The target is a bacterial PIN domain-containing protein.

Target sequence: MRDKVFLDTNVIVYLFDKSEDKKHKTAKELFNKCVLERELFISAQVINEFVVIASQKIKNPLSLEEIKKRIAFLSDAAIVVNISLATCNSAINLKSQHKISYWDALIAASALENKCAVLYTEDLHNGLVINDKLSVSNPFL

Starting nanobody, numbered sequentially along the chain: QVQLQESGGGLVQAGGSLRLSCAASGSVWQVMIQTWYRQAPGKQREWVATMMWFVLAVYASSVEGRFTLSRDNAKNTVYLQMNSLKPEDTAVYYCNLKAFHMFYWGQGTQVTVSS

Predicted complex (target, then binder):
């Protein structure tokens, strides 16, 4: 059994955004390793954030049809988990304990709920360990 | 059901080129992840290259710059162009496809690079 890993939205965005050459390459390599060698998780929050960012904020915005195709790819490649009230309550506790944003806490709560060992993200402190269980890693350093 | 057909292996002199093909049936190209692995006698199978999302290619450091993935959507085929071949590239090359939450494997094609 391979370790469970969780990818934050920024990794997914860099995977599909070629305008950031180095980060795009890093995201491709990481995603490939996770798919082939790990049990890969993302959440409904990651999908929702991807829709907004890819349709509105990246240099070359994607159409909704193009986004649907990428979501289909992601849902086949990774386990996409739901967010429940219990997930939200856990995020509130993590926000209080670690003094992070609620949205970052919600990502971490989803990762913990699914027993992930590593959360890959650009946004949290590299090397942070949450609840002695979840290691945060910034793959872009 | 996804069916894989590999082709293009053979014997070539060092410095030469070969093109491997992996043809997949069905409408998998929208969600497909295609990977090449290779296994030399007495060694563990090693990752060579992966194509994701039609155009997102990644390569092992040992082959980067020499091997290139491409695809032909009309034929539902992914190609591995292998240039500047070395004796160390001698192996059975396996096509792997991830689609519909399943992994599919070809039977392998032998590549032999003589010095």
């Amino acid at each position: 059994m391979r370790d469970k890993v969780f990818l934050d939205t920024n990794v997914i965005v860099y995977l599909f955004d070629k305008s950031e050459d180095k980060k795009h390459k890093t995201a491709k390599e990481l995603f490939n390793k996770c798919v082939l060698e790990r049990e890969l998780f993302i959440s409904a929050q990651v999908i929702n954030e991807f829709v907004v960012i890819a349709s509105q904020k990246i240099k070359n915005p994607l159409s909704l049809e193009e986004i649907k195709k990428r979501i289909a790819f992601l849902s086949d490649a990774a386990i996409v988990v739901n967010i429940s009230l219990a997930t939200c309550n856990s995020a509130i506790n993590l926000k209080s304990q670690h003094k992070i944003s609620y949205w970052d806490a919600l990502i971490a709560a989803s990762a913990l709920e699914n027993k992930c060992a590593v959360l890959y993200t650009e946004d949290l402190h590299n090397g942070l360990v949450i609840n002695d269980k979840l290691s945060v890693s910034n793959p872009f350093l | 059901q996804v069916q894989l057909q590999e082709s293009g292996g053979g014997l070539v002199q060092a410095g030469g080129s070969l093109r491997l093909s992996c043809a997949a049936s069905g409408s998998v190209w929208q969600v497909m992840i295609q990977t090449w692995y290779r296994q030399a006698p007495g060694k563990q199978r090693e990752w060579v290259a992966t194509m994701m999302w039609f155009v997102l290619a990644v390569y092992a450091s040992s082959v980067e710059g020499r091997f290139t993935l491409s695809r032909d959507n009309a034929k539902n085929t992914v190609y591995l162009q292998m240039n500047s071949l070395k004796p160390e590239d001698t192996a059975v090359y396996y096509c792997n496809l991830k689609a519909f939450h399943m992994f599919y494997w070809g039977q392998g094609t032998q590549v032999t690079v003589s010095s």

All structures and outcomes described here are computed, and none has been confirmed by experiment.

The first candidate combines W to L at position 53 in CDR2 with K to E at position 98 and F to Y at position 100 in CDR3. It underperforms the starting design in silico by a wide margin. Originally, W53 lies against the target's F16, K69, R70 and F73, while K98 and F100 hydrogen-bond with target D76 through backbone atoms. The candidate cannot be placed reliably, so its contacts are unknown. A negative charge near D76 may be unfavorable, but no replacement is isolated, and the starting design remains the reference.

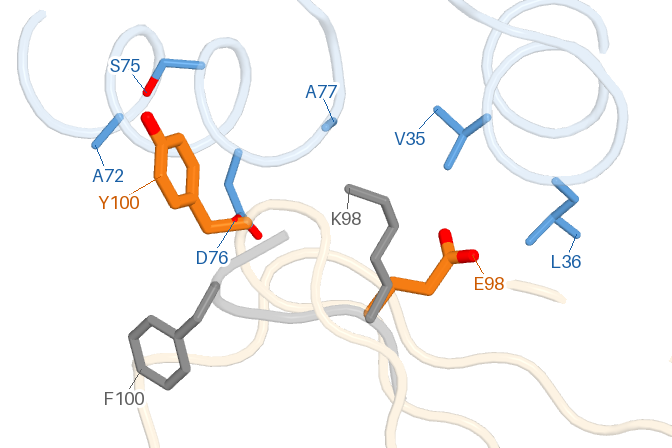
K to E at position 98 and F to Y at position 100, laid onto the earlier pose near target V35, S75 and D76, with old side chains gray, new ones orange and target residues blue. Throughout, dashed lines are the polar contacts of just the one model drawn; some don't hold up in repeat predictions, and the text doesn't count them.

Changing I to M at position 33, in CDR1, is predicted to be advantageous. Isoleucine touches the target's V35 and F73; methionine keeps both and also reaches N32 and L36, while the binder's K98 gains contact with target A77. A longer, flexible side chain plausibly fits this largely nonpolar helical surface more fully. This candidate becomes the reference, and M33 is carried forward.

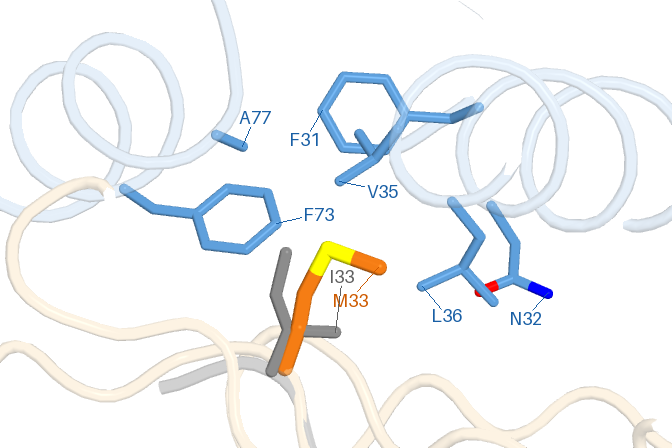
I to M at position 33, with target N32, V35, L36 and F73.

With V to P at position 58, in CDR2, predicted affinity decreases sharply. Valine rests on the target's K28, E29 and N32, and proline loses E29. Nearby, the binder's M52 leaves target N32 and its W53 leaves F16 and R70, while its F54 and V55 pick up contacts. Proline's constrained backbone may disturb how CDR2 sits. The reference keeps V58.

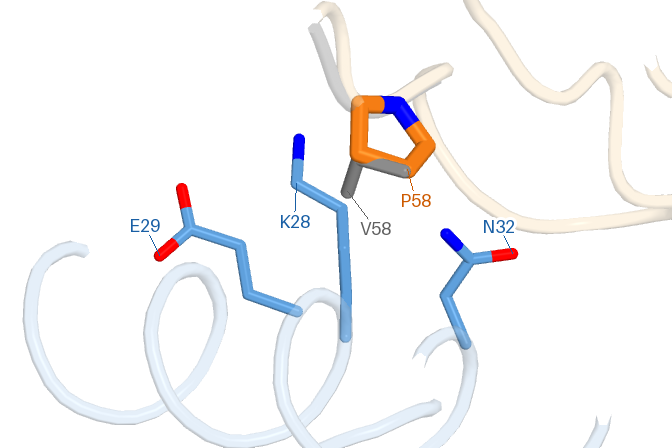
V to P at position 58, with target K28, E29 and N32.

The next candidate carries V to L at position 58, and it too underperforms heavily in silico. Of valine's target partners, leucine retains only K28, and the whole binder shifts. Its framework residues Y37 and W47 come into contact, but M33 and T50 lose their packing on target N32, and M52 leaves K28. Even a conservative change is costly here, suggesting that valine's compact, branched shape matters. The reference is unchanged.

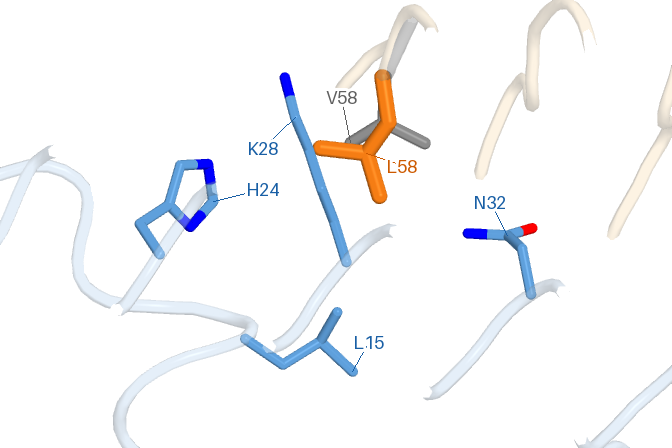
V to L at position 58, with the old binder laid onto the new pose near target L15, H24, K28 and N32.

Together, M to P at position 33 in CDR1, L to I at position 56 in CDR2 and H to R at position 101 in CDR3 are predicted to be severely damaging. In the reference, M33 covers the target's V35 and its neighbors, L56 meets L15, F16 and K28, and H101 hydrogen-bonds to D76. No dependable pose emerges for the candidate. Proline could strain CDR1 while removing methionine's reach, but the cause is unresolved and none of the replacements is kept.

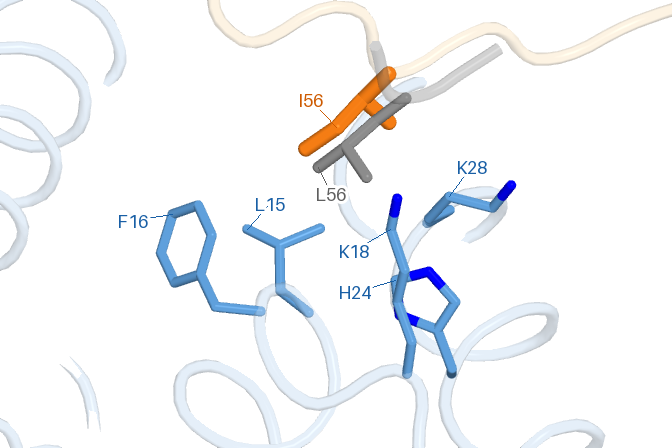
L to I at position 56, with target L15, F16, K18, H24 and K28.

Another candidate brings M to I at position 52 and V to D at position 55 in CDR2, with F to N at position 100 in CDR3. It outperforms the reference in silico. I52 preserves methionine's contacts with the target's K28, F31, N32 and F73, and N100 preserves the backbone hydrogen bond to D76. Where V55 has no stable partner, D55 forms a salt bridge with K18 in a target loop, and the binder's L56 now reaches target H24. The charge pair is the most visible change, but credit cannot be divided among the replacements. All three enter the new reference.

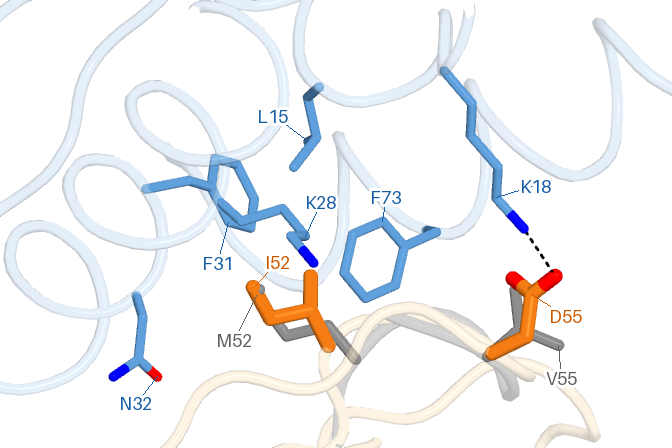
M to I at position 52 and V to D at position 55, with target K18, K28, F31, N32 and F73.

Replacing H with R at position 101, this time alone, is predicted to be tolerated, with no clear gain. Arginine retains histidine's hydrogen bonds to the target's S75 backbone and to D76, still packs against D76, and adds a bond to the A78 backbone. Since these bonds involve main-chain atoms, side-chain identity may matter little. The result also points toward the other replacements in the earlier candidate containing R101, although the background differs. H101 stays.

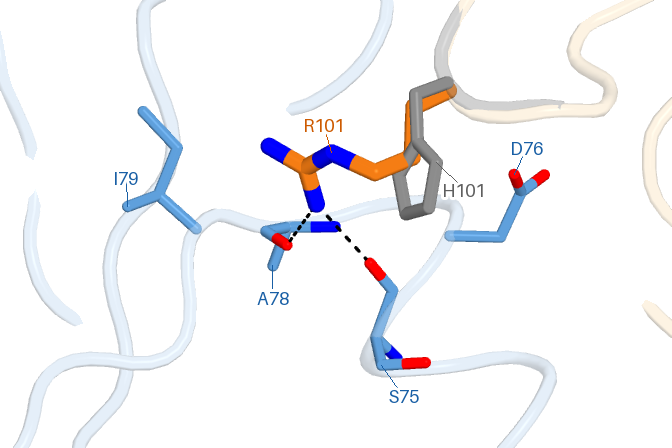
H to R at position 101, with target S75, D76, A78 and I79.

A candidate with D to Q at position 55, L to D at position 56 and A to P at position 57, all in CDR2, shows a steep decrease in predicted affinity. In the reference, D55 pairs with the target's K18, L56 sits against L15, F16, H24 and K28, and the A57 backbone hydrogen-bonds to K28. The candidate's placement is too uncertain to read contacts from. A charge facing nonpolar L15 and F16 and a proline restricting the backbone are both plausible liabilities. The reference stands.

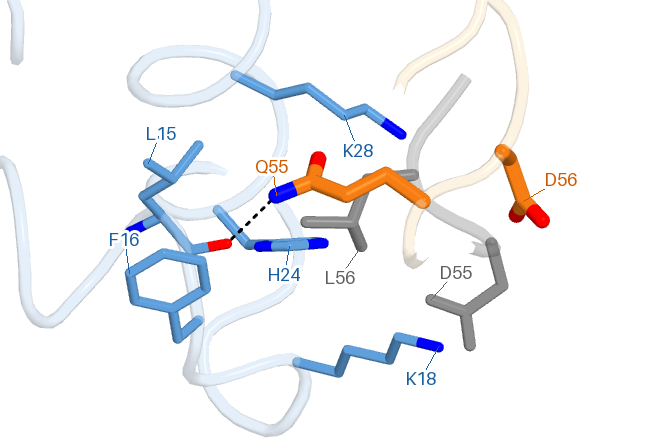
L to D at position 56 and D to Q at position 55, with target L15, F16, K18, H24 and K28.

For A to K at position 99, in CDR3, predicted affinity is essentially unchanged. Alanine only grazes the target's D76, and lysine does the same. No salt bridge appears, so an opposite charge nearby is apparently not enough to create one. The reference retains A99.

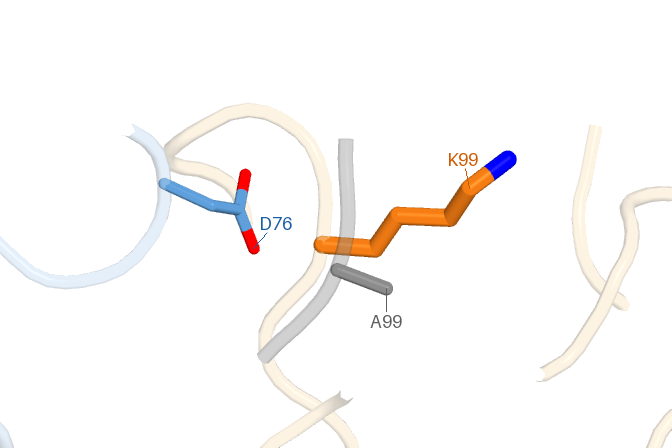
A to K at position 99, with target D76.

The replacement of M with H at position 32, in CDR1, performs on a par with the reference in silico. Methionine brushes the target's F73, whereas histidine brushes D76, and the binder's M33 loses target L36. Neither side chain is much engaged at position 32, which may explain the indifference. Histidine is not adopted.

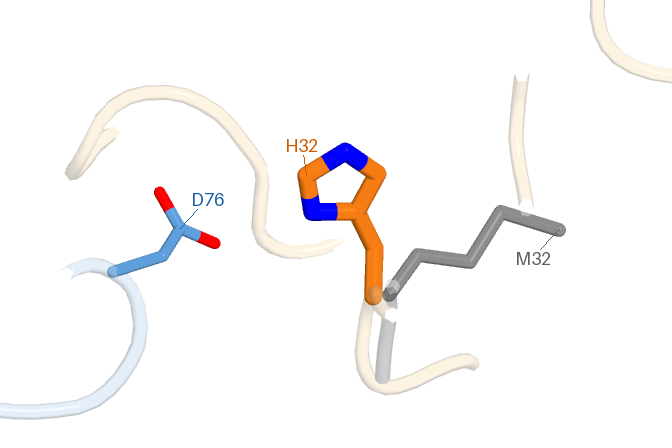
M to H at position 32, with target D76.

Also in CDR1, V to D at position 31 is predicted to be tolerated without benefit. Although V31 packs against the target in the starting design, it has no consistent contact in the current reference, and aspartate only skims target F73. The binder's M33 trades target L36 for F31, and its L56 loses H24. Position 31 seems peripheral enough to accept a charge. The reference stays the same.

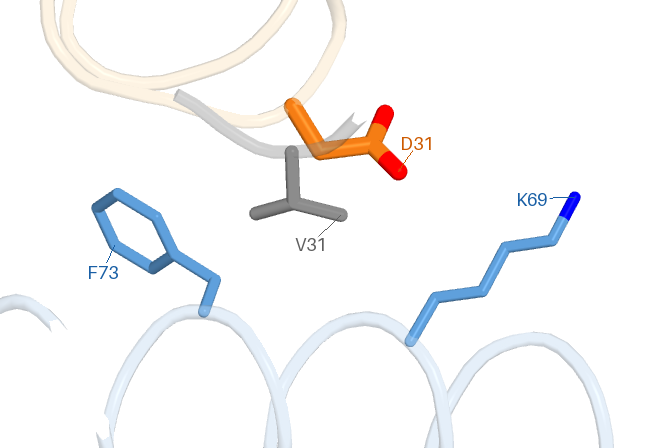
V to D at position 31, with target K69 and F73.

When a candidate has W to A at position 53, in CDR2, predicted affinity holds about level. Tryptophan spans the target's F16, K69, R70 and F73, and alanine keeps only F73. However, the binder's neighboring F54 takes over F16, K69 and R70, while its M33 loses F73 and its L56 loses H24. One aromatic residue appears to stand in for another, so this patch may still need covering even though tryptophan is dispensable. With no gain, W53 remains.

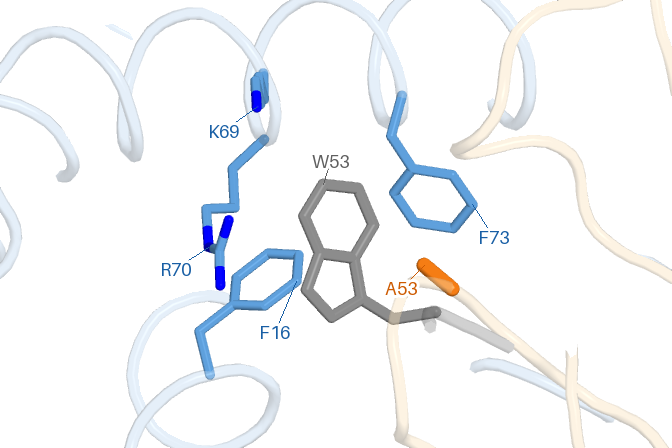
W to A at position 53, with target F16, K69, R70 and F73.

Combining L to Q at position 56, A to V at position 57 and V to L at position 58 in CDR2 is predicted to be strongly damaging. Q56 hydrogen-bonds to the target's H24 and still touches K28, but gives up leucine's nonpolar contacts with L15 and F16. V57 lacks alanine's backbone bond to K28, and the salt bridge from framework E64 to target K25 disappears. L58 keeps all of valine's partners here, although it is damaging alone in an earlier reference. Several losses may contribute, and nothing is carried forward.

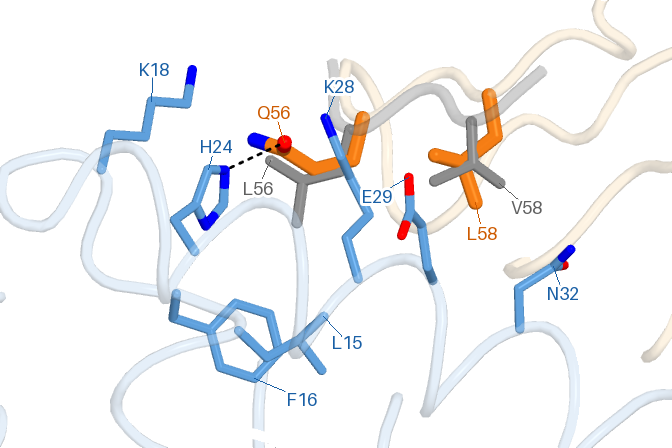
L to Q at position 56 and V to L at position 58, with target L15, F16, H24, K28, E29 and N32.

Taken alone, D to N at position 55 in CDR2 roughly matches the reference in silico. The salt bridge to the target's K18 gives way to a glancing contact, as expected for an uncharged amide. The bridge therefore looks nonessential and is unlikely to explain by itself the earlier gain that came with D55. Aspartate stays in the reference.

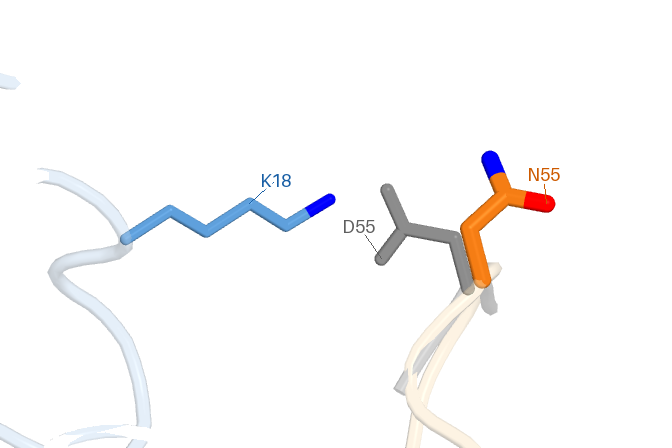
D to N at position 55, with target K18.

The next candidate joins V to Y at position 31 in CDR1, I to T at position 52 in CDR2 and A to K at position 99 in CDR3. Predicted affinity decreases greatly. Y31 gains packing on the target's A72 and F73, and K99 again only grazes D76. T52 keeps F73 but loses isoleucine's contacts with K28, F31 and N32. The binder's W53 also leaves target F16 and R70, its F54 moves onto K69, R70 and F73, and its M33 loses L36. Since K99 is neutral alone, the smaller, more polar T52 is a likely cause, though Y31 cannot be excluded. The reference is retained.

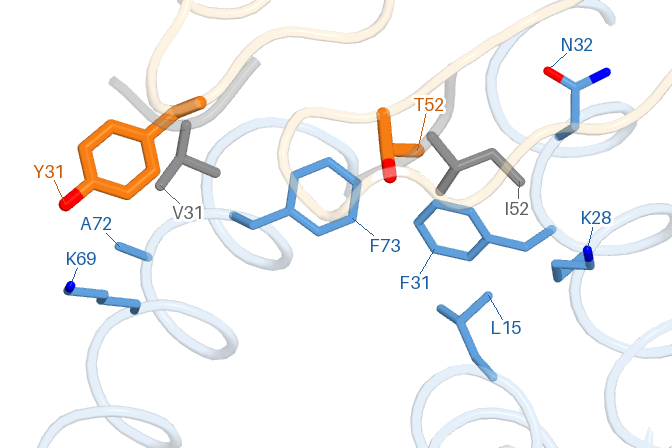
I to T at position 52 and V to Y at position 31, with target K28, F31, N32, A72 and F73.

With A to L at position 57 and V to L at position 58 in CDR2, plus F to I at position 103 in CDR3, the candidate underperforms in silico. L57 keeps the backbone bond to the target's K28, and L58 keeps K28, E29 and N32. I103 loses phenylalanine's faint contacts with target R2, V35 and L36. The binder's E64 again loses its salt bridge to target K25, perhaps because bulkier residues at 57 and 58 nudge the framework. The contacts explain the decline only partly, and the reference does not change.

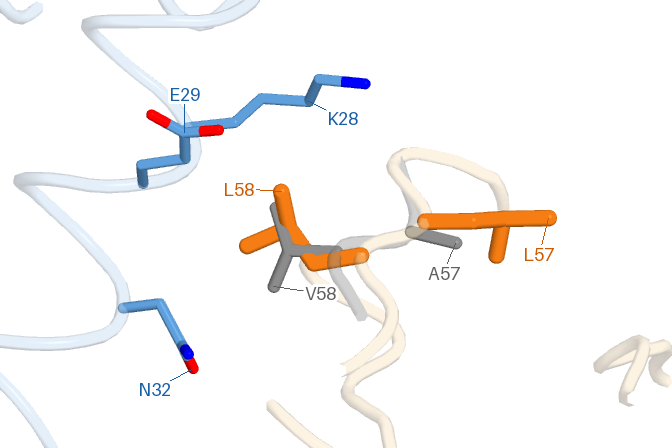
V to L at position 58 and A to L at position 57, with target K28, E29 and N32.

Changing M to V at position 32, in CDR1, leaves predicted affinity about where it is. Valine packs against the target's F73, D76 and A77, where methionine only brushes F73. Meanwhile, the binder's M33 loses target F73, its I52 loses N32 and its L56 loses H24. The gains and losses may cancel, and M32 stays.

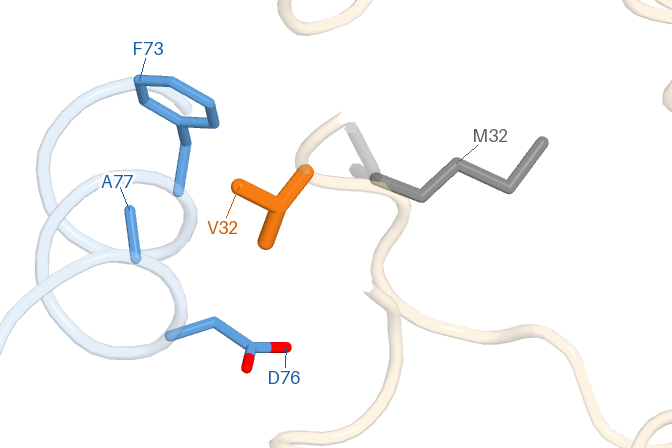
M to V at position 32, with target F73, D76 and A77.

The best design overall carries I to M at position 33, M to I at position 52, V to D at position 55 and F to N at position 100. It outperforms the starting nanobody in silico, and its interface is predicted with confidence.

Final sequence: QVQLQESGGGLVQAGGSLRLSCAASGSVWQVMMQTWYRQAPGKQREWVATMIWFDLAVYASSVEGRFTLSRDNAKNTVYLQMNSLKPEDTAVYYCNLKANHMFYWGQGTQVTVSS

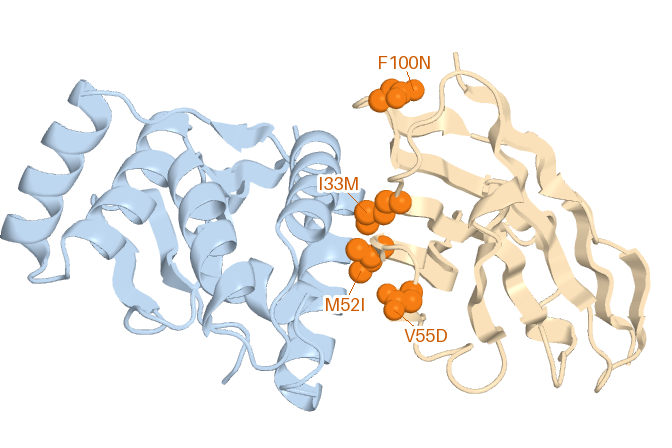
The final complex, with the target pale blue, the binder pale orange and side chains that differ from the start as orange spheres.

The predictions favor a binder that fits nonpolar side chains closely against the target's helices, especially around K28, F31, N32, V35 and F73. On the binder, that means flexible methionine at position 33, a substantial hydrophobic residue such as isoleucine or methionine at 52, and valine at 58. Leucine at 56, facing target L15 and F16, and alanine at 57 also look worth keeping, although both are only replaced in combinations. An aromatic residue, W53 or F54, covers the target's F16, K69 and R70.

Polar contacts complete the modelled interface: binder T50 bonds to target N32, binder E64 pairs with target K25, and binder K98, N100 and H101 hold the target's S75 and D76 through bonds involving the backbone. Position 55 accepts aspartate or asparagine, and positions 31, 32, 99 and 101 tolerate the single replacements tried without improving. The predictions argue most directly against proline or leucine at 58. With less certainty, they discourage proline at 33 or 57, larger residues at 57, polar residues at 52 or 56, and a negative charge at 98.